# Side-chain swaps in an antibody against an ArnR1-like winged helix protein

The target is an ArnR1-like winged helix-turn-helix domain-containing protein from Archaea.

Target sequence: MQQRDRIYLVKDVLTRLVEQGELNQSTLVLYCRLNLTKHKEILDEMERNDFITKDESFNGKKLIITYNITENGIKFYKEILEPYEKFFPRKKIQE

Starting antibody Fv, with heavy and light chains each numbered sequentially: VH: EVKLEESGGGLVQPGGSMKLSCAASGFLFEFKYMDWVRQSPEKGLEWVAEIEYKPDGVAIHYAESVKGRFTVSRDDSKSSVYLQMNSLRAEDTGIYYCSGQVLRYWGQGTLVTVSA VL: QVVLTQSPGIMSASPGEKVTITCSASSSIDELYWFQQKPGTSPKLWIYSTYNTASGVPARFRGSGSGTSYSLTISRMEAEDAATYYCQQLSDNLYTFGGGTKLEIK

Folding the sequences together gives this model.
Amino acid sequence: MQQRDRIYLVKDVLTRLVEQGELNQSTLVLYCRLNLTKHKEILDEMERNDFITKDESFNGKKLIITYNITENGIKFYKEILEPYEKFFPRKKIQE
Amino acid sequence: EVKLEESGGGLVQPGGSMKLSCAASGFLFEFKYMDWVRQSPEKGLEWVAEIEYKPDGVAIHYAESVKGRFTVSRDDSKSSVYLQMNSLRAEDTGIYYCSGQVLRYWGQGTLVTVSA
Amino acid sequence: QVVLTQSPGIMSASPGEKVTITCSASSSIDELYWFQQKPGTSPKLWIYSTYNTASGVPARFRGSGSGTSYSLTISRMEAEDAATYYCQQLSDNLYTFGGGTKLEIK
Repeated sequence: MQQRDRIYLVKDVLTRLVEQGELNQSTLVLYCRLNLTKHKEILDEMERNDFITKDESFNGKKLIITYNITENGIKFYKEILEPYEKFFPRKKIQE
Repeated sequence: EVKLEESGGGLVQPGGSMKLSCAASGFLFEFKYMDWVRQSPEKGLEWVAEIEYKPDGVAIHYAESVKGRFTVSRDDSKSSVYLQMNSLRAEDTGIYYCSGQVLRYWGQGTLVTVSA
Repeated sequence: QVVLTQSPGIMSASPGEKVTITCSASSSIDELYWFQQKPGTSPKLWIYSTYNTASGVPARFRGSGSGTSYSLTISRMEAEDAATYYCQQLSDNLYTFGGGTKLEIK
């Protein structure tokens, strides 16, 4: 029953990119506790809305995917997401 | 814009030899890895060989099914990769594709038929 | 060497239907690739690194999985999606492919 609302998931991603700069996909998944089966669509949508960019490079034969935050992503984080969580902090759900 | 074009296929008898060529245009030598992949109705897609370009040498790998019979090579001056096939068998029949950048780019293929 | 087993071998789907094609690996692998092939053409990279659509691939396509179990999903079947799909993996410098799944439109 412990699921993050979409807005907090997006904020977690942008927070890590603001703090760390670019992150490869594996590290972003680890730091943000993502499940790519469920959450890849959200990352794709963030890219489509120009909040993040995706870059691809090879390390040997392995394709490494890295994410960066855009100016629009920083603006959305600072002007929308930070104020939103200040008034609507995440809560632990008890049942 | 990368284009790969295979040639040299045709009909050959069992035990015979054939040399395939793959000509590249565009940014060929940005690709460290060039591969040969073949396809038949019976076995589907099957990787055959790979050649890696390195400044101080090359690394070459073969599928077990062709090791000792096939030789992959490259000629940088002609922007080309080759597959020398010896001791051909009926099971080597198929369409042979040249592929680059870890199977990201593919040519149109050239048909090799090994039949009596 | 890693053997990839695709299921089903052949399937049909009506327009708008959700389609799932599976690929099982004989041992754990790090990631999986998918290729689309239509008759008379070479294979095209469709999904790379398990989750990522290649350039020009419609958003209705999704890849998923880990370990030994992987899937390609089409959220809503379109007539143009009729093709043969192959999974592919790379480990220890050996490329192996699944046997293919022929997807037909009803």

All structures and binding effects described here are computed predictions, and none is an experimental measurement.

## Round 1: heavy Y33V + light Y51Q

Heavy Y33 in CDR-H1 rests on target loop residues G60 and K61, while light Y51 in CDR-L2 meets target helix residues L36 and K40. How do valine and glutamine compare with the starting tyrosines?

Prediction: The pair is predicted to bind worse, and the start remains the reference. No reliable placement emerges, perhaps because two broad contact surfaces disappear together.

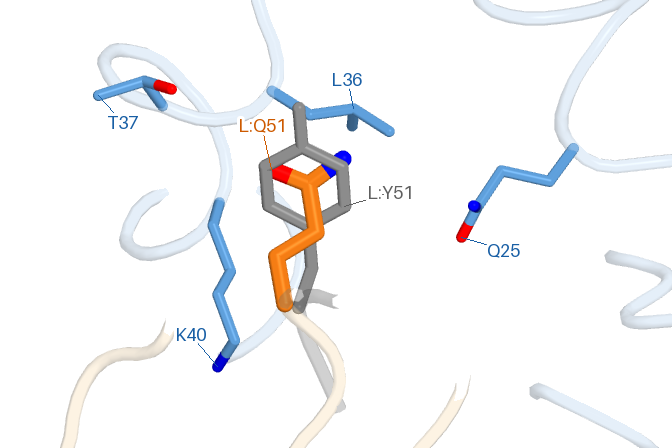
Light Y51Q near target Q25, L36, T37 and K40, with the old side chain gray, the new one orange and target residues blue. Here and below, any dashes link polar atoms that lie close in one sampled model; a bond that most other predictions lack is treated as absent in the text.

## Round 2: heavy R104Y + light S49V

Heavy R104 in CDR-H3 grazes target F58 and L63, and light S49 in CDR-L2 grazes target L63 and I65. What happens with less polar side chains?

Prediction: Predicted binding is stronger, making this the reference. Heavy Y104 lies against target F58, light V49 settles on target L63 and I65, and light E31 gains a salt bridge to target K62. Both swaps plausibly suit these hydrophobic strand residues.

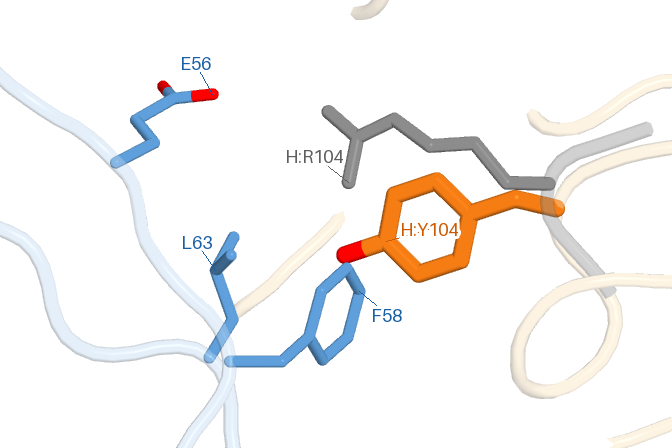
Heavy R104Y beside target E56, F58 and L63.

## Round 3: light D30N + light N93Y

Light D30 in CDR-L1 forms a salt bridge with target K62, and light N93 in CDR-L3 hydrogen-bonds to target K61. What follows from changing both?

Prediction: These swaps are predicted to be harmful and are dropped. Light N30 has no lasting contact, and light Y93 only brushes target K61. Each lysine loses a polar partner, which likely explains the decline.

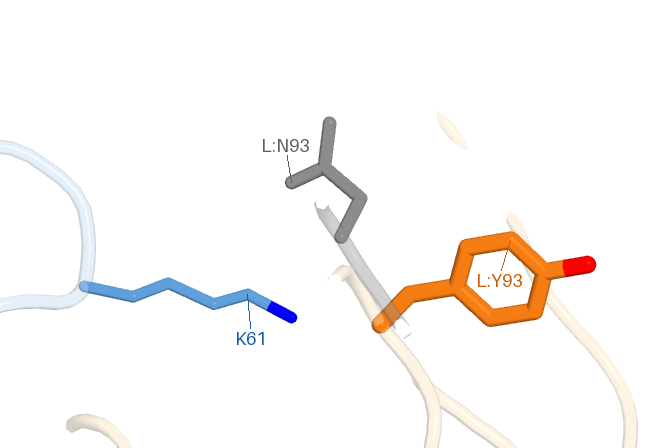
Light N93Y beside target K61.

## Round 4: heavy V102L + light Y48H

Heavy V102 in CDR-H3 contacts target F58 and K61. Light Y48, in the framework, hydrogen-bonds to target E56 and leans on target L63. How do leucine and histidine fare?

Prediction: The variant is predicted to bind far worse, leaving the reference unchanged. Its position on the target is uncertain. Histidine may fall short of the glutamate, or leucine may crowd its site.

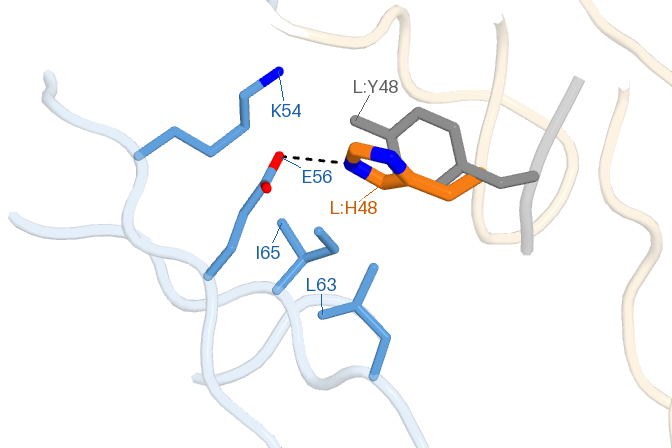
Light Y48H among target K54, E56, L63 and I65.

## Round 5: heavy Y33R + heavy V102G

Heavy Y33 covers target G60 and K61, and heavy V102 touches target F58 and K61. What do arginine and glycine do here?

Prediction: The combination is predicted to be highly damaging and is discarded. No dependable complex is modelled. Arginine brings positive charge toward a lysine and glycine removes a nonpolar contact, so either could be responsible.

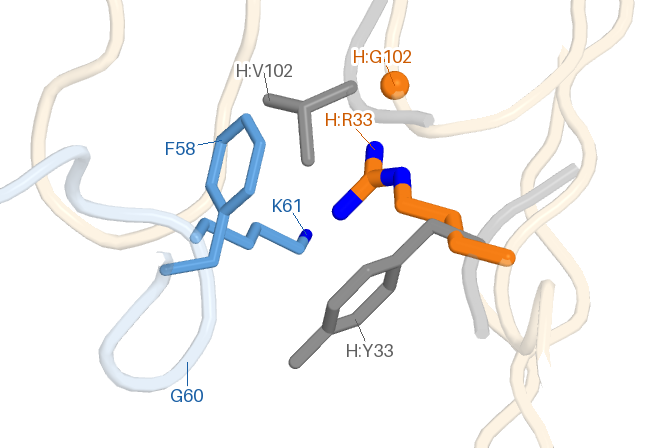
Heavy Y33R + heavy V102G overlaid on the earlier design's pose, with target F58, G60 and K61.

## Round 6: heavy Y53K + light V49S

Heavy Y53 in CDR-H2 has no lasting target contact, while light V49 sits on target L63 and I65. What is the effect of adding lysine and restoring serine?

Prediction: The pair is predicted to be neutral, so the reference stays. Heavy K53 makes no steady contact, and light S49 just skims target L63. Contacts shift elsewhere, with heavy Y104 reaching target L63 and light D30 losing its salt bridge. This hints that round 2 owes more to tyrosine than to valine.

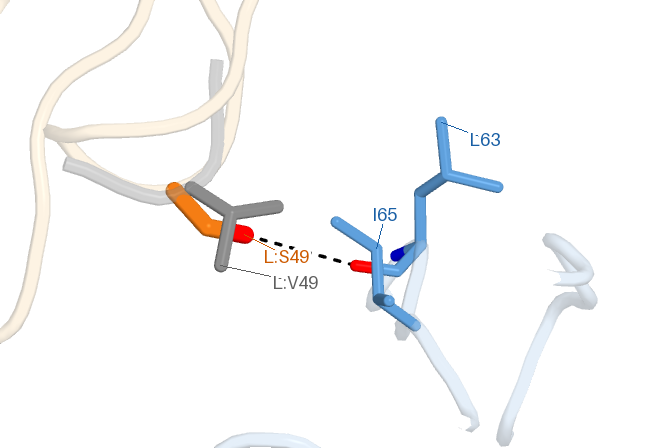
Light V49S next to target L63 and I65.

## Round 7: heavy Y33N + light Y51K

In the reference, heavy Y33 meets target G60 and K61, and light Y51 meets target L36. How do two polar replacements perform?

Prediction: Predicted binding is much weaker, and neither swap is kept. The model cannot place the antibody with confidence. Asparagine offers less surface than a ring, and lysine is probably a poor partner for leucine.

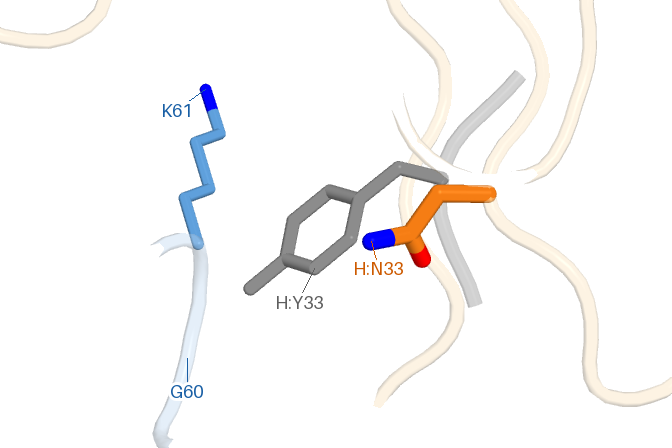
Heavy Y33N overlaid on the earlier design's pose, with target G60 and K61.

## Round 8: light V49Y + light Y95Q

Light V49 contacts target L63 and I65, whereas light Y95 in CDR-L3 only grazes target K61. What comes of adding one ring and removing another?

Prediction: The swaps are predicted to be strongly deleterious and are set aside. No clear binding mode remains. A rigid ring may not fit at light 49, or light Y95 may support neighbouring loops.

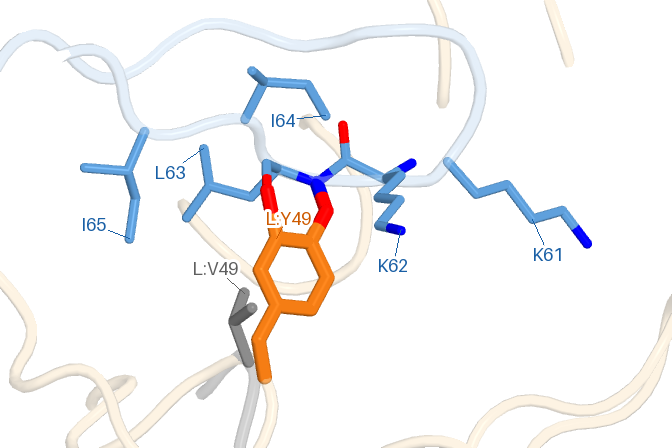
Light V49Y alongside target K61, K62, L63, I64 and I65.

## Round 9: light V49R + light Y51F

Light V49 rests on target L63 and I65, and light Y51 on target L36. How does the antibody respond to a new charge and one less hydroxyl?

Prediction: It is predicted to bind better and becomes the reference. Light F51 keeps target L36, while light R49 lies against target K62 despite their like charges. Heavy Y104 gains target L63 and light N52 gains target I65, although the light D30 salt bridge and the heavy Y33 contact with target G60 go. Added hydrophobic contact may outweigh these costs, but the contacts give no clear explanation.

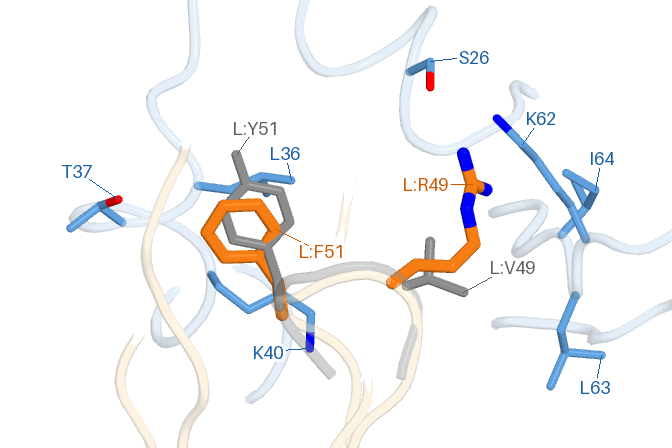
Light V49R + light Y51F with target S26, L36, T37, K40, K62, L63 and I64.

## Round 10: heavy E50Y + heavy Q101E

Heavy E50 in CDR-H2 forms a salt bridge with target K61, and heavy Q101 in CDR-H3 touches target F58. What if the negative charge changes loops?

Prediction: The move is predicted to be very harmful, so the reference stands. The docking is unresolved. Presumably the lysine loses its counter-charge, while the new glutamate sits poorly against a hydrophobic ring.

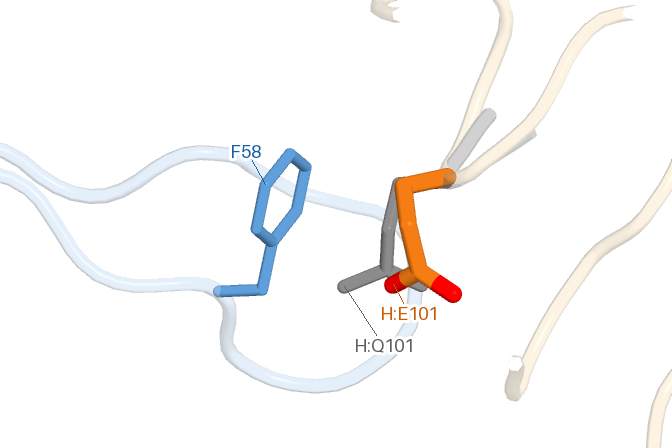
Heavy Q101E overlaid on the earlier design's pose, with target F58.

## Round 11: heavy Y104R + light F51Y

Heavy Y104 spans target F58 and L63, and light F51 contacts target L36. What happens when both revert to their starting residues?

Prediction: Predicted binding is far weaker, with no trustworthy placement, and the reversions are dropped. Both increase polarity at hydrophobic sites. Since light Y51 serves in earlier references, losing heavy Y104 seems the likelier cause, though this is not isolated.

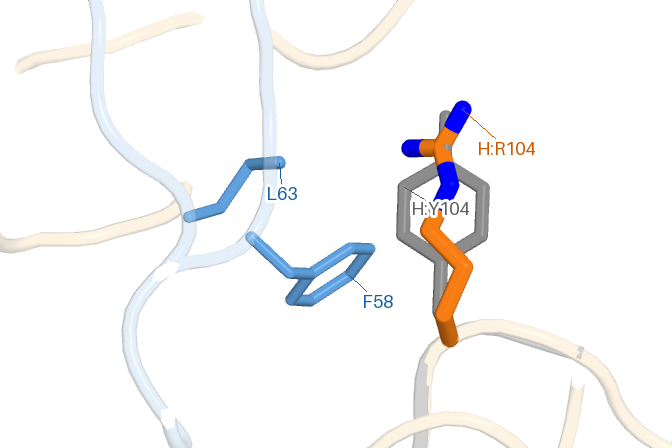
Heavy Y104R overlaid on the earlier design's pose, with target F58 and L63.

## Round 12: heavy Y33N + light Y48H

Heavy Y33 now touches target K61 alone. Light Y48 hydrogen-bonds to target E56 and covers target L63 and I65. How do these smaller side chains compare?

Prediction: This design is predicted to bind much worse and is not kept. No convincing arrangement is found. Both swaps shrink the contact surface, probably loosening the hold on loop and strand.

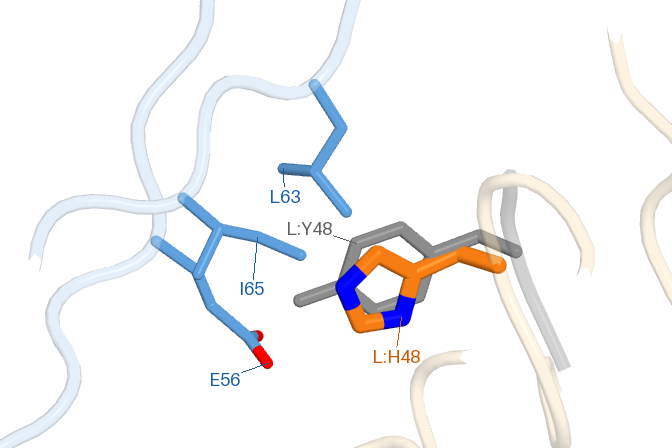
Light Y48H facing target E56, L63 and I65.

## Round 13: heavy E50I + light F51W

Heavy E50 pairs with target K61, and light F51 lies on target L36. What do isoleucine and tryptophan bring?

Prediction: Together they are predicted to be severely damaging, and the reference holds. The complex is poorly defined. Isoleucine cannot form the salt bridge, and tryptophan may be too bulky beside the helix.

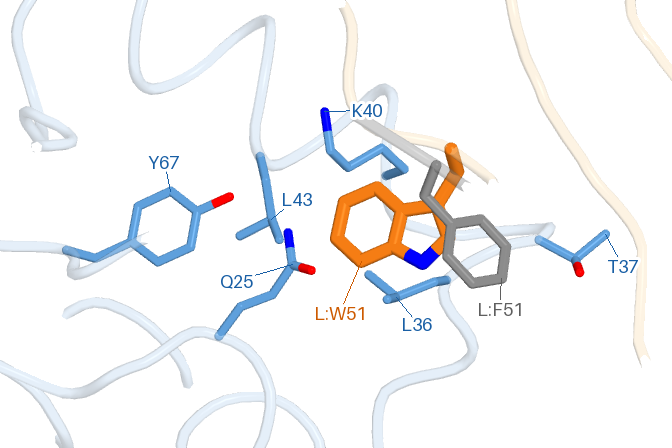
Light F51W overlaid on the earlier design's pose, with target Q25, L36, T37, K40, L43 and Y67.

## Round 14: heavy Y33R + light Y48W

Heavy Y33 leans on target K61, while light Y48 engages target E56, L63 and I65. How do a long cation and a larger ring fare?

Prediction: The pair is predicted to bind far worse and is discarded. The antibody finds no settled orientation. Arginine may repel the lysine, and tryptophan lacks the hydroxyl that likely meets the glutamate.

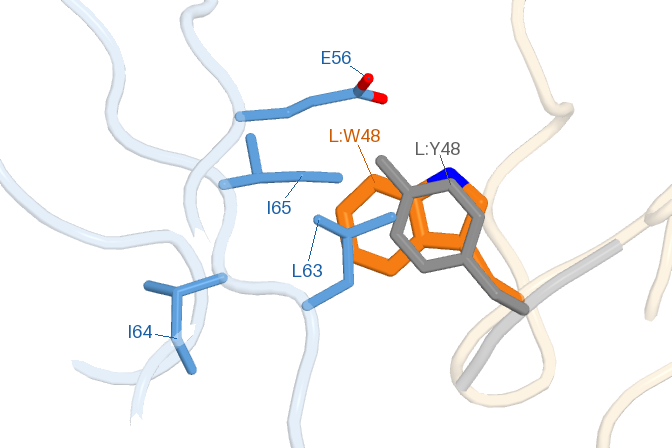
Light Y48W overlaid on the earlier design's pose, with target E56, L63, I64 and I65.

## Round 15: heavy F29S + light T53Q

Heavy F29 in CDR-H1 makes no steady target contact, and light T53 in CDR-L2 only brushes target K54. What do serine and glutamine change?

Prediction: The swaps are predicted to be beneficial, giving a new reference. Light Q53 hydrogen-bonds to target K40, plausibly thanks to its longer reach. Heavy S29 still makes no steady contact, but an indirect contribution cannot be excluded.

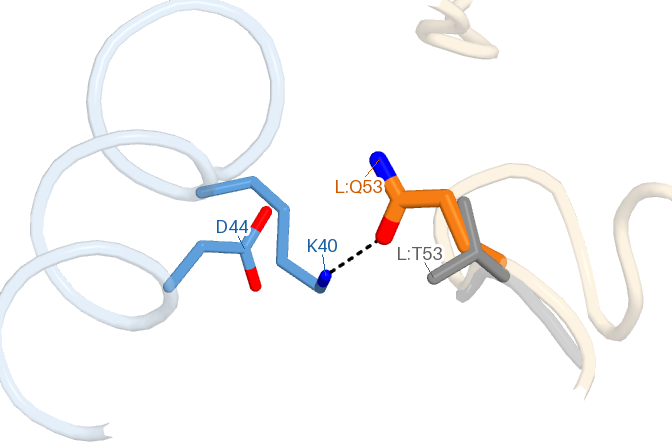
Light T53Q near target K40 and D44.

## Round 16: heavy Q101W + light Y48R

Heavy Q101 touches target F58, and light Y48 contacts target E56, L63 and I65. What results from tryptophan by the phenylalanine and arginine by the glutamate?

Prediction: Predicted binding is much weaker, so neither is carried forward. No credible docking appears. Arginine could pair with glutamate but may cover the hydrophobic neighbours poorly, and tryptophan may not fit.

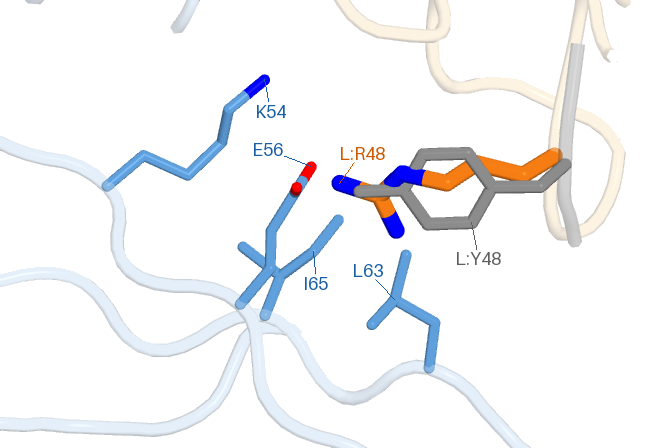
Light Y48R overlaid on the earlier design's pose, with target K54, E56, L63 and I65.

## Round 17: heavy Y33L + light Y48W

Heavy Y33 again rests on target G60 and K61, and light Y48 hydrogen-bonds to target E56 beside target L63 and I65. How do two hydrophobic substitutes perform?

Prediction: They are predicted to be highly deleterious, and the reference is retained. Placement is unreliable, suggesting that hydrophobicity alone cannot replace tyrosine's shape and hydroxyl at one or both sites.

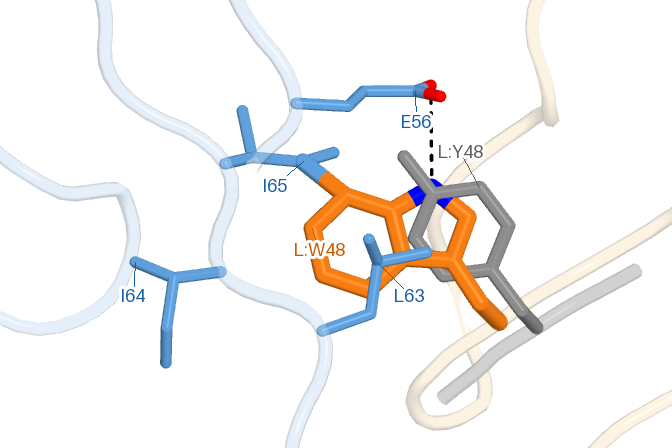
Light Y48W against target E56, L63, I64 and I65.

## Round 18: light Y48F + light F51G

Light Y48 hydrogen-bonds to target E56 and covers target L63 and I65, while light F51 contacts target L36. What follows from trimming both?

Prediction: The variant is predicted to bind far worse and is dropped. Light F48 keeps the hydrophobic contacts without the hydrogen bond, and light G51 loses target L36. Heavy Y104 and the light S55 backbone now hydrogen-bond to target E56, and heavy V102 regains target F58, but these gains apparently do not compensate.

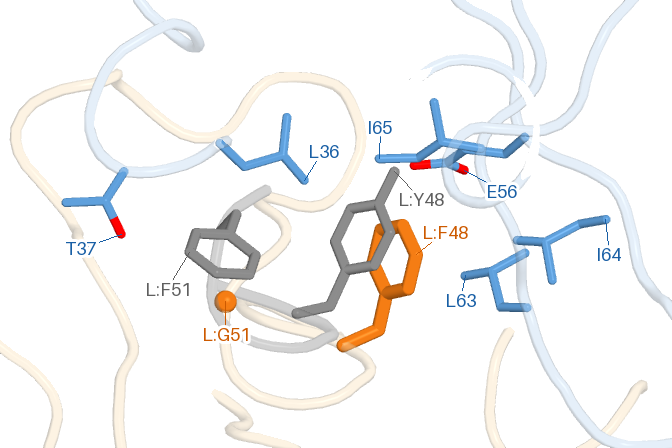
Light Y48F + light F51G with target L36, T37, E56, L63, I64 and I65.

## What this target wants from a binder

The best design comes from round 15 and carries heavy F29S + heavy R104Y + light S49R + light Y51F + light T53Q. It is predicted to bind far better than the start, with moderate confidence in the modelled interface.

Final sequences: VH: EVKLEESGGGLVQPGGSMKLSCAASGFLSEFKYMDWVRQSPEKGLEWVAEIEYKPDGVAIHYAESVKGRFTVSRDDSKSSVYLQMNSLRAEDTGIYYCSGQVLYYWGQGTLVTVSA VL: QVVLTQSPGIMSASPGEKVTITCSASSSIDELYWFQQKPGTSPKLWIYRTFNQASGVPARFRGSGSGTSYSLTISRMEAEDAATYYCQQLSDNLYTFGGGTKLEIK

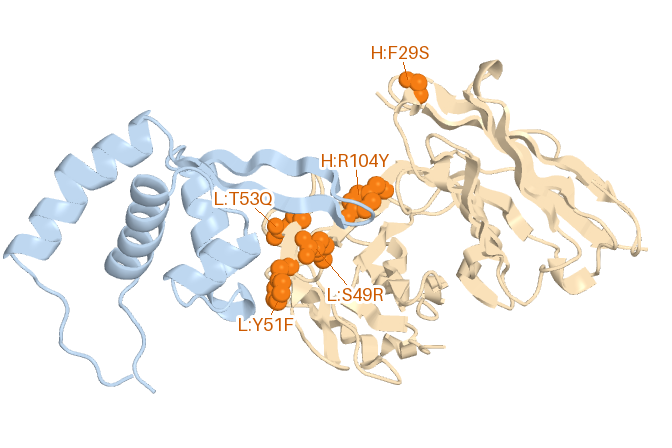
The whole final complex, with the target pale blue, the binder pale orange and side chains that differ from the start as orange spheres.

Because swaps come in pairs, preferences at single positions are inferences. Along the target's strands, the predictions favor tyrosine at light 48, bonding to target E56 while covering target L63 and I65, and at heavy 104, over target F58 and L63. Heavy Q101 also meets target F58. Light 49 accepts serine, valine or arginine, which in the final model hydrogen-bonds to the target L63 backbone.

Around target K61, they favor an acid at heavy E50, a hydrogen-bond partner at light N93, and nonpolar contact from heavy Y33, heavy V102 and light L90.

On the helices, they favor a single aromatic ring at light 51 against target L36, and glutamine at light 53 reaching target K40. Light N52 bonds to target Q25, and light R62 and S64 hold target T37.

The predictions argue against replacing heavy Y33, heavy E50 or light Y48, since every variant doing so is predicted to bind worse. They also discourage putting charge or much extra bulk at heavy 101 or light 51, and removing the polar partners of target K61.